A glutamine on a β-strand, its backbone free to pair with a binder, marks the middle of this site on a putative bacterial pterin-4-alpha-carbinolamine dehydratase. Nearby lie a largely hydrophobic helical patch and a sheet surface bearing two arginines. All structures here are predicted, and each gain or loss in binding is a computational assessment of them, not a measurement.

Target sequence: MEKLRKEEAQDLIKRLKNWKLQDEQISAQWQFTDFTEAMVFINKVAILAERHGHHPEIFNVYNRVRLTLTTHDAGGLTQKDFDLAMAIDELLS

Starting nanobody: EVQLVESGGGLVQPGGSLRLSCAASGFSITSFITYWVRQAPGKGLEWVSEIGPFRGGTKYADSVEGRFTISRDNAKNTLYLQMNSLRPEDTAVYYCAKGDWYSTPRKLDDLSRGQGTLVTVSS

Co-folded model of the target and the binder:
């Protein structure tokens, strides 16, 4: 998977709901009602990540979750990062 | 920039109903807890209701349980409060508020909120 150009990444980020593009990464944050809701969300993300063959960095404290996506082998963002981010956004539609 | 704009307040008789709206921008209501809080004349902020972003769990203050219903429209990024069986003690400025990554619900003053909409319940 080839690294996206900056313009391509900037266009793709516009299709996402709550993701920020910075330093060859995209990230998003959520605050759920409690730990159980956060863990359900994380497990649904895990299922999507396995289907996509692409996995985020996952940070969680109590009801807070931050996901970060990048493609290490490409040294930056690829279409896989945005495909997974879009699928994650759909969990929350 | 986070913005919240409340509307729908007004004068209503005891036992009446009102529906408040909150248009949100600069963030997605699908990513954060959102709240209704109120401030009665001469009083501090009071938590009224909240709705979670993911599976939409709701909670209510004891004083409004069974009478108020929080809801949202994700497509419009808009939060609602349906207020039924209104009482004089419900008179307040009502604000919608956004949860913050580092804030807790108990620090209501720290939450991003709009200018509010006045609800007056009087004969």
């Amino acid at each position: 998977m080839e690294k996206l150009r900056k313009e391509e990444a900037q266009d793709l980020i516009k299709r996402l709901k709550n993701w920020k593009l910075q330093d060859e990464q995209i990230s998003a944050q959520w605050q759920f009602t409690d730990f159980t809701e956060a863990m359900v969300f994380i497990n649904k993300v895990a299922i999507l990540a396995e289907r996509h063959g692409h996995h985020p960095e996952i940070f969680n404290v109590y009801n807070r979750v931050r996901l970060t996506l990048t493609t290490h082998d490409a040294g930056g963002l690829t279409q896989k990062d945005f495909d997974l981010a879009m699928a994650i956004d759909e969990l929350l539609s | 920039e986070v913005q919240l704009v409340e509307s729908g307040g007004g004068l209503v008789q005891p036992g009446g109903s009102l529906r408040l709206s909150c248009a949100a921008s600069g963030f997605s209501i699908t990513s954060f807890i959102t709240y209704w809080v109120r401030q009665a004349p001469g009083k501090g902020l009071e938590w009224v209701s909240e709705i979670g972003p993911f599976r939409g769990g709701t909670k209510y203050a004891d004083s409004v349980e069974g009478r108020f219903t929080i809801s949202r429209d994700n497509a419009k990024n808009t939060l609602y409060l349906q207020m039924n069986s209104l009482r004089p003690e419900d008179t307040a400025v009502y604000y919608c508020a956004k949860g913050d990554w580092y804030s807790t619900p108990r620090k209501l003053d720290d939450l991003s909120r709009g200018q509010g909409t006045l609800v007056t319940v009087s004969s």

Numbering is sequential along each chain. In the starting binder, Ser31 and Ile33 of CDR1 form backbone hydrogen bonds with that glutamine, target Gln31. In CDR2, Pro53 rests on target Phe32, Phe54 lies among target Phe32, Val40, Phe41, Lys44 and Leu92, and Arg55 pairs with target Glu37. Trp101 of CDR3 covers target Gln29, Phe59, Arg64, Val65 and Arg66. Each variant is compared with its parent, the best design so far.

## Variant 1

Together, I33W, F54H and W101M are predicted to be strongly damaging. The changes alter an interface residue in each CDR, and the binder can no longer be placed reliably on the target. No single change can be blamed, and the parent is kept.

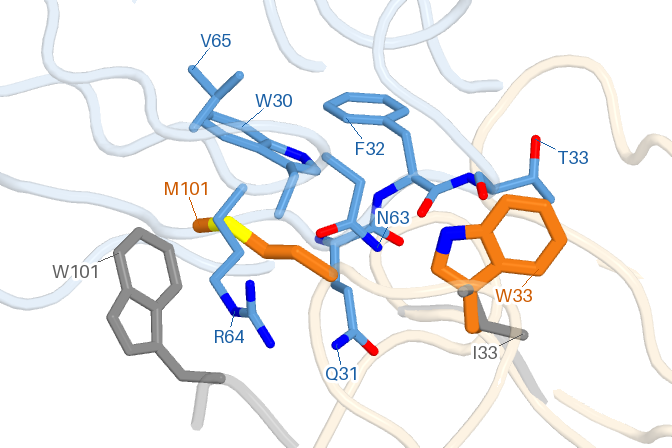
W101M and I33W overlaid on the parent's pose near target Gln31, Phe32 and Arg64, with old side chains gray, new ones orange and target residues blue. Each close-up shows one of several predicted models, with close polar atoms joined by dashes; the text counts only contacts that most of the models share.

## Variant 2

S103A in CDR3 is predicted to be neutral. Binder Ser103 makes a backbone hydrogen bond with target Arg64, whereas alanine has no persistent contact, suggesting that this bond contributes little. The change is not adopted.

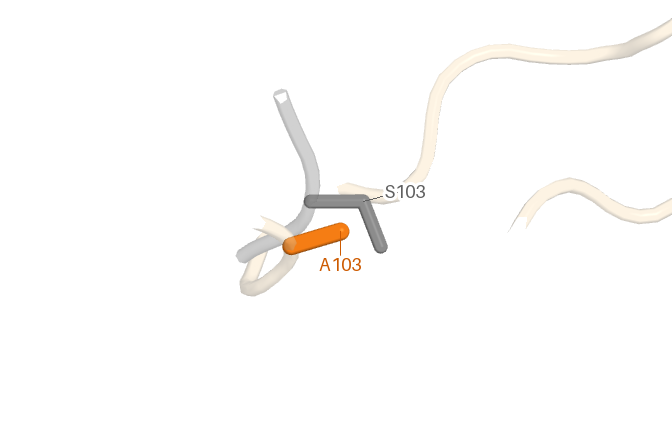
S103A, with no target residue near enough to be drawn.

## Variant 3

The combination of I33H, W101L and S103W is predicted to be severely deleterious. It puts a polar ring at the CDR1 contact with target Gln31 and redistributes CDR3 bulk near target Arg64. No dependable complex emerges to show which change matters, and the parent stands.

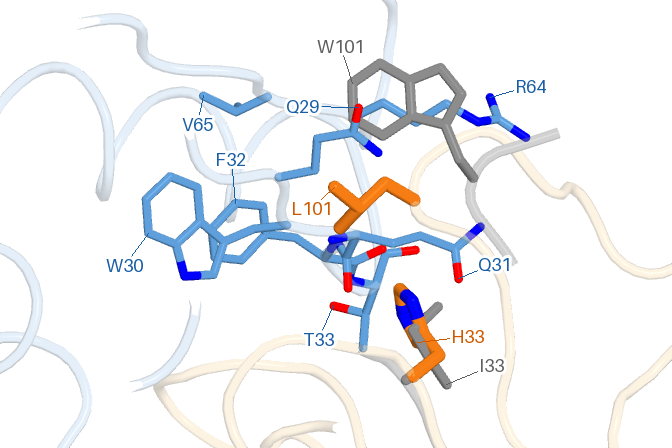
W101L and I33H overlaid on the parent's pose beside target Gln29, Gln31, Thr33 and Arg64.

## Variant 4

Introducing T30V, P53W and W101K is predicted to be highly damaging. In the parent, these positions touch target Leu92, Phe32 and the sheet surface, respectively. Tryptophan might crowd the proline's space, and lysine might be repelled by the target arginines, but the binding geometry is too uncertain to tell. The changes are dropped.

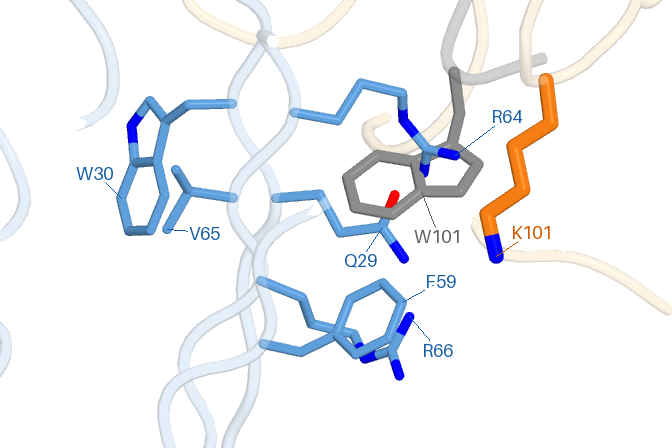
W101K with target Gln29, Phe59, Arg64 and Arg66.

## Variant 5

On its own, P53M is predicted to be strongly deleterious. Binder Pro53 lies against target Phe32, and with methionine there is no convincing bound arrangement. Proline's compact ring and restricted backbone may shape CDR2 in a way that a long, flexible side chain cannot. Proline stays.

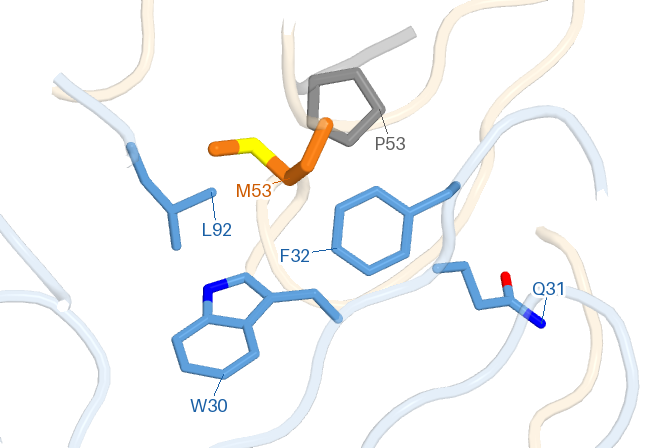
P53M among target Trp30, Gln31, Phe32 and Leu92.

## Variant 6

I33V, G57S and Y102D are jointly predicted to be advantageous. Binder Val33 keeps the backbone pairing with target Gln31, although it loses contact with target Phe32. In CDR2, Ser57 hydrogen-bonds to target Thr33, which glycine only grazes, and the unchanged Lys59 gains a salt bridge to target Asp34. Binder Asp102, like the tyrosine, scarcely reaches target Arg64. The new polar contacts may explain the gain, though no change is isolated. This variant becomes the parent.

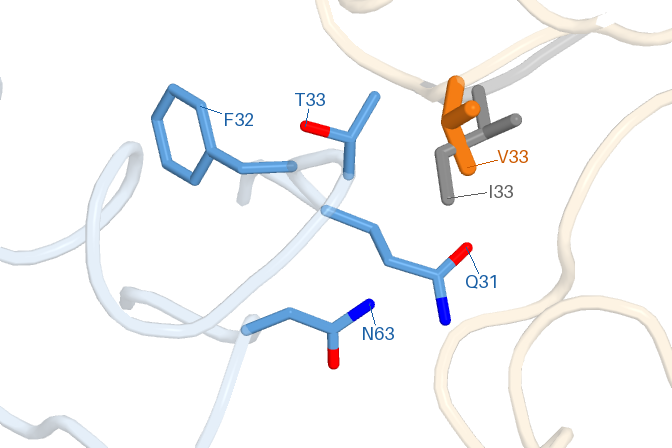
I33V beside target Gln31, Phe32, Thr33 and Asn63.

## Variant 7

The set R55Y, G99H and S103Y is predicted to be severely damaging. Binder Tyr55 lies against target Glu37 and Val40 but cannot replace arginine's salt bridge, and the bridge from binder Lys59 to target Asp34 also disappears. The new CDR3 rings make only glancing contacts, so they probably offer little in return. The parent is retained.

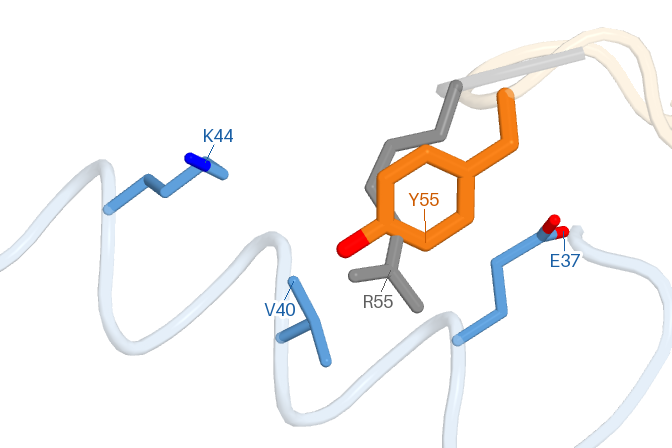
R55Y with target Glu37, Val40 and Lys44.

## Variant 8

The single change W101Y is predicted to be deleterious. Binder Tyr101 keeps the backbone hydrogen bond with target Arg64 and adds a hydrogen bond to target Arg66, but gives up packing against target Phe59, Val65 and Arg66. Satisfying the hydroxyl may draw the ring away from the nonpolar part of this surface. Tryptophan remains in the parent.

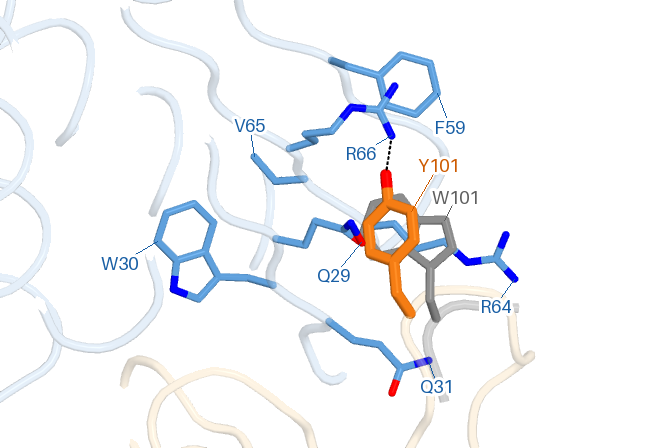
W101Y near target Gln29, Phe59, Arg64, Val65 and Arg66.

## Variant 9

Combining S31Q, P53V and F54K is predicted to be highly deleterious. The changes lengthen the CDR1 side chain that bonds to target Asn18, remove the CDR2 proline and put a charge where binder Phe54 meets the hydrophobic patch. Any of these could contribute, since no trustworthy complex is obtained. None is kept.

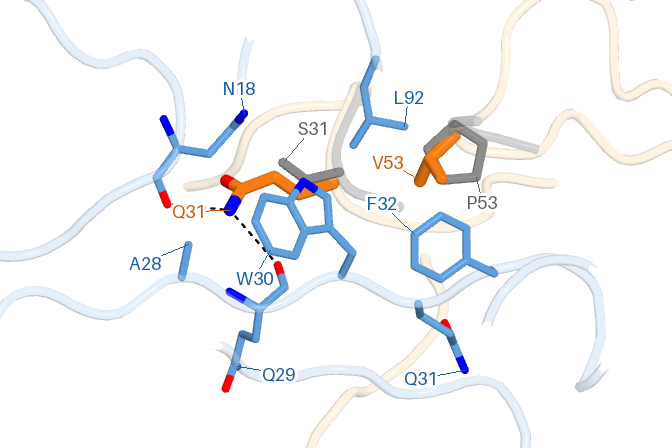
S31Q and P53V with target Asn18, Trp30, Gln31 and Phe32.

## Variant 10

V33I, F54L and W101F together are predicted to be damaging. Binder Ile33 regains target Phe32, but binder Leu54 misses target Phe41 and Lys44, and binder Phe101 lacks tryptophan's contacts with target Phe59 and Arg66. Binder Arg55 also loses its salt bridge. Thinner packing across both patches is a plausible cause, though the changes cannot be separated. The parent is unchanged.

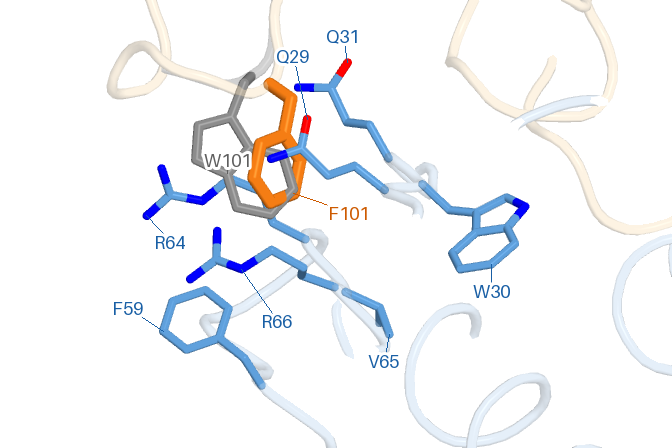
W101F beside target Gln29, Gln31, Phe59 and Arg64.

## Variant 11

W101G is predicted to be tolerated, leaving the design about level with its parent. Glycine gives up all the tryptophan's packing, yet keeps the backbone hydrogen bond with target Arg64 and adds one with target Gln31. A large ring thus appears dispensable here, perhaps because a more flexible backbone can compensate. The change is not carried forward.

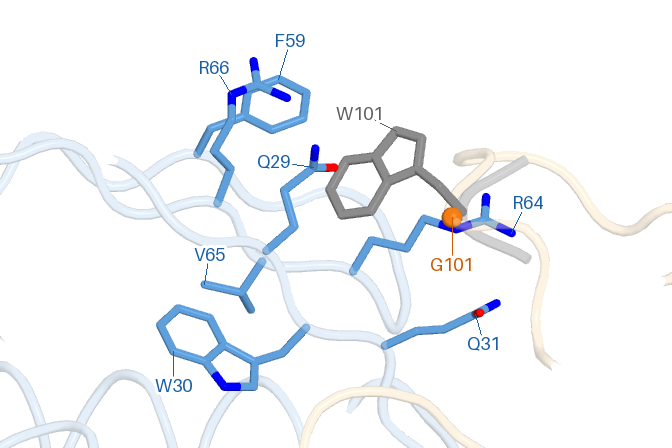
W101G with target Gln31, Phe59, Arg64 and Arg66.

## Variant 12

As a group, T30S, P53S and F54Y are predicted to be strongly damaging. Binder Ser53 now pairs backbone to backbone with target Gln31, taking over from binder Val33. Binder Tyr54 reaches target Leu91 but loses target Lys44, while binder Ser30 sheds an already marginal contact. The rearranged pairing and a hydroxyl in the hydrophobic patch may both be costly, despite the new hydrogen bonds. The parent stands.

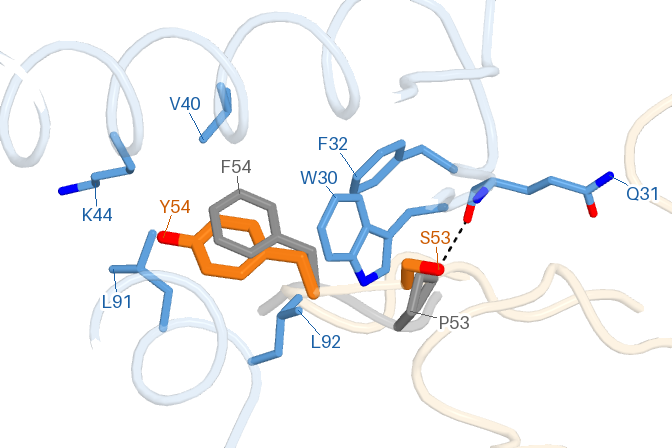
F54Y and P53S among target Gln31, Phe32, Val40, Leu91 and Leu92.

## Variant 13

Making V33I, S57G and D102F is predicted to be deleterious. Binder Ile33 makes the same contacts as valine, and binder Phe102 finds no lasting partner. Binder Gly57 loses the hydrogen bond to target Thr33, and the links from binder Lys59 to target Asp34 and binder Ser31 to target Asn18 also vanish. This near reversal of variant 6 supports a role for its polar contacts and is not adopted.

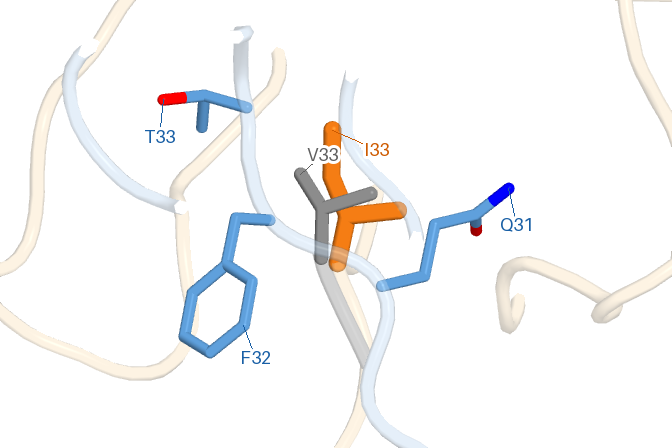
V33I next to target Gln31, Phe32 and Thr33.

## Variant 14

S31G, F54Y and P105Y in combination are predicted to be severely deleterious. In the parent, these binder residues engage target Asn18, the hydrophobic patch and target Tyr62, respectively. The variant has no reliable placement, so contacts cannot explain the result, although it shares F54Y with variant 12. The changes are discarded.

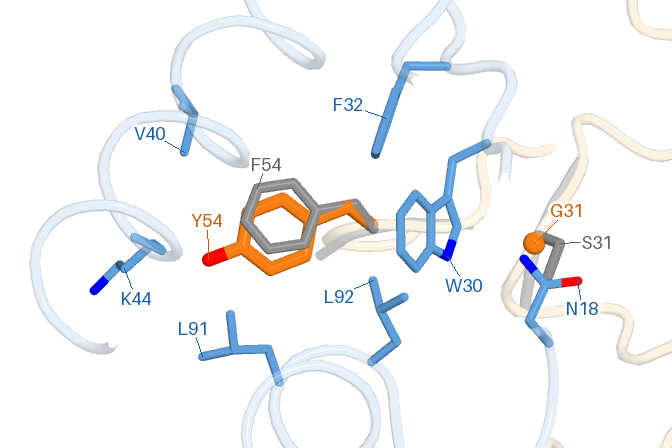
F54Y and S31G with target Asn18, Trp30, Phe32, Val40 and Leu92.

## Variant 15

The net effect of T30A, G52D and P105L is predicted to be neutral. In CDR2, Asp52 gains hydrogen bonds to target Thr33 but sits near the like charge of target Glu37, and Ser57 loses its own bond to that threonine. Binder Leu105 gives up target Tyr62, while binder position 30 stays peripheral. Gains and losses seem to cancel, and the parent is kept.

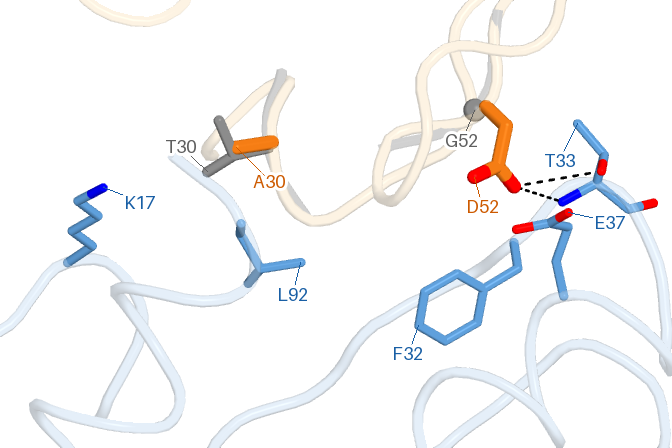
G52D and T30A near target Lys17, Thr33, Glu37 and Leu92.

## Variant 16

By itself, S103R is predicted to be beneficial. This CDR3 position trades a faint contact with target Gln31 for a faint one with target Arg64. Elsewhere, binder Val33 gains packing against target Phe32, and binder Pro105 leaves target Tyr62. The arginine's own contacts do not explain the improvement, which may be indirect. This variant becomes the parent.

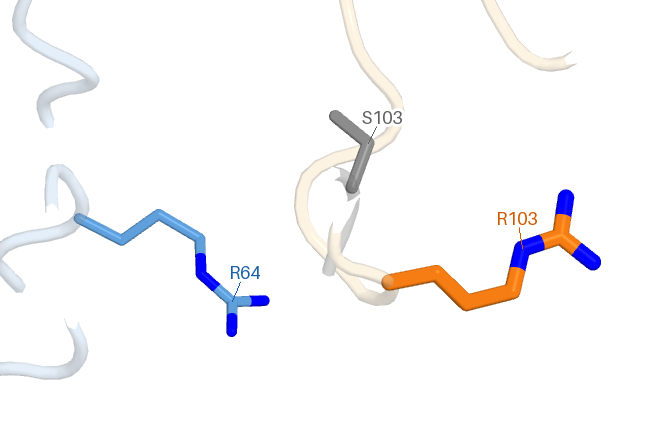
S103R beside target Arg64, with the earlier binder overlaid on the new pose.

## Variant 17

Applied together, R55P, K59N and W101F are predicted to be advantageous. Binder Pro55 and Asn59 only brush the target, giving up the salt bridges to target Glu37 and Asp34. Target Glu37 instead packs against binder Phe54 and takes over the hydrogen bond from binder Ser57, while binder Glu50 meets target Thr33. Binder Phe101 keeps the tryptophan's contacts and adds target Val65, a fuller fit than in variant 10. Proline may settle CDR2 into a more suitable shape, but no change can be credited alone. All three are carried forward.

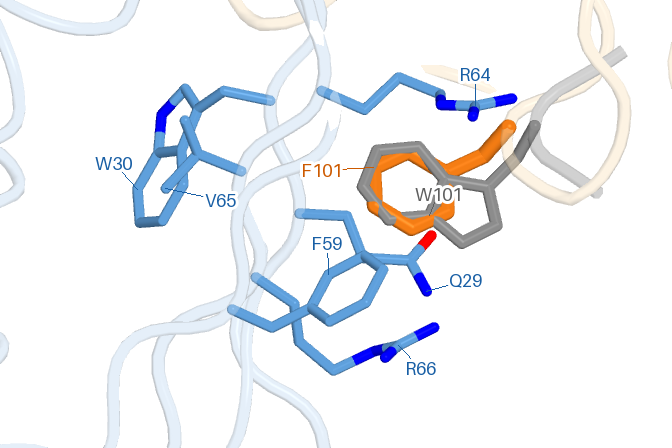
W101F with target Gln29, Phe59, Arg64, Val65 and Arg66.

## The final design

Variant 17 is the best design overall and is predicted to bind far better than the start, with a confidently modelled interface. It carries I33V, R55P, G57S, K59N, W101F, Y102D and S103R.

Final sequence: EVQLVESGGGLVQPGGSLRLSCAASGFSITSFVTYWVRQAPGKGLEWVSEIGPFPGSTNYADSVEGRFTISRDNAKNTLYLQMNSLRPEDTAVYYCAKGDFDRTPRKLDDLSRGQGTLVTVSS

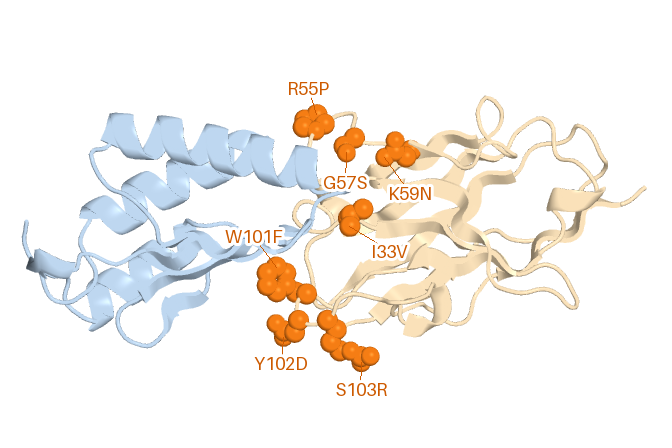
The final complex, with the target pale blue, the binder pale orange and side chains that differ from the start as orange spheres.

## What the target asks of a binder

The predictions favor a CDR1 that pairs its backbone with target Gln31, using a small polar Ser31 to reach target Asn18 and a compact, branched Val33 for packing. In CDR2, they favor Pro53 and Phe54 against the patch around target Phe32 and Leu92, with a small hydrogen-bonding side chain at position 57. The CDR2 salt bridges appear replaceable when other contacts form.

CDR3 is more accommodating. At binder position 101, tryptophan, glycine and, in a suitable setting, phenylalanine all serve while keeping the backbone bond with target Arg64, whereas tyrosine is disfavored. Arginine is preferred to serine at binder position 103, for unclear reasons. In the final model, binder Asp102 forms a salt bridge with target Arg66, and binder Thr104 hydrogen-bonds to target Arg64.

The clearest change to avoid is replacing binder Pro53, since every such variant is predicted to be strongly damaging, including methionine alone. The predictions also discourage polar, charged or smaller replacements for binder Phe54 and bulky rings at binder position 33, although that evidence comes only from combined changes.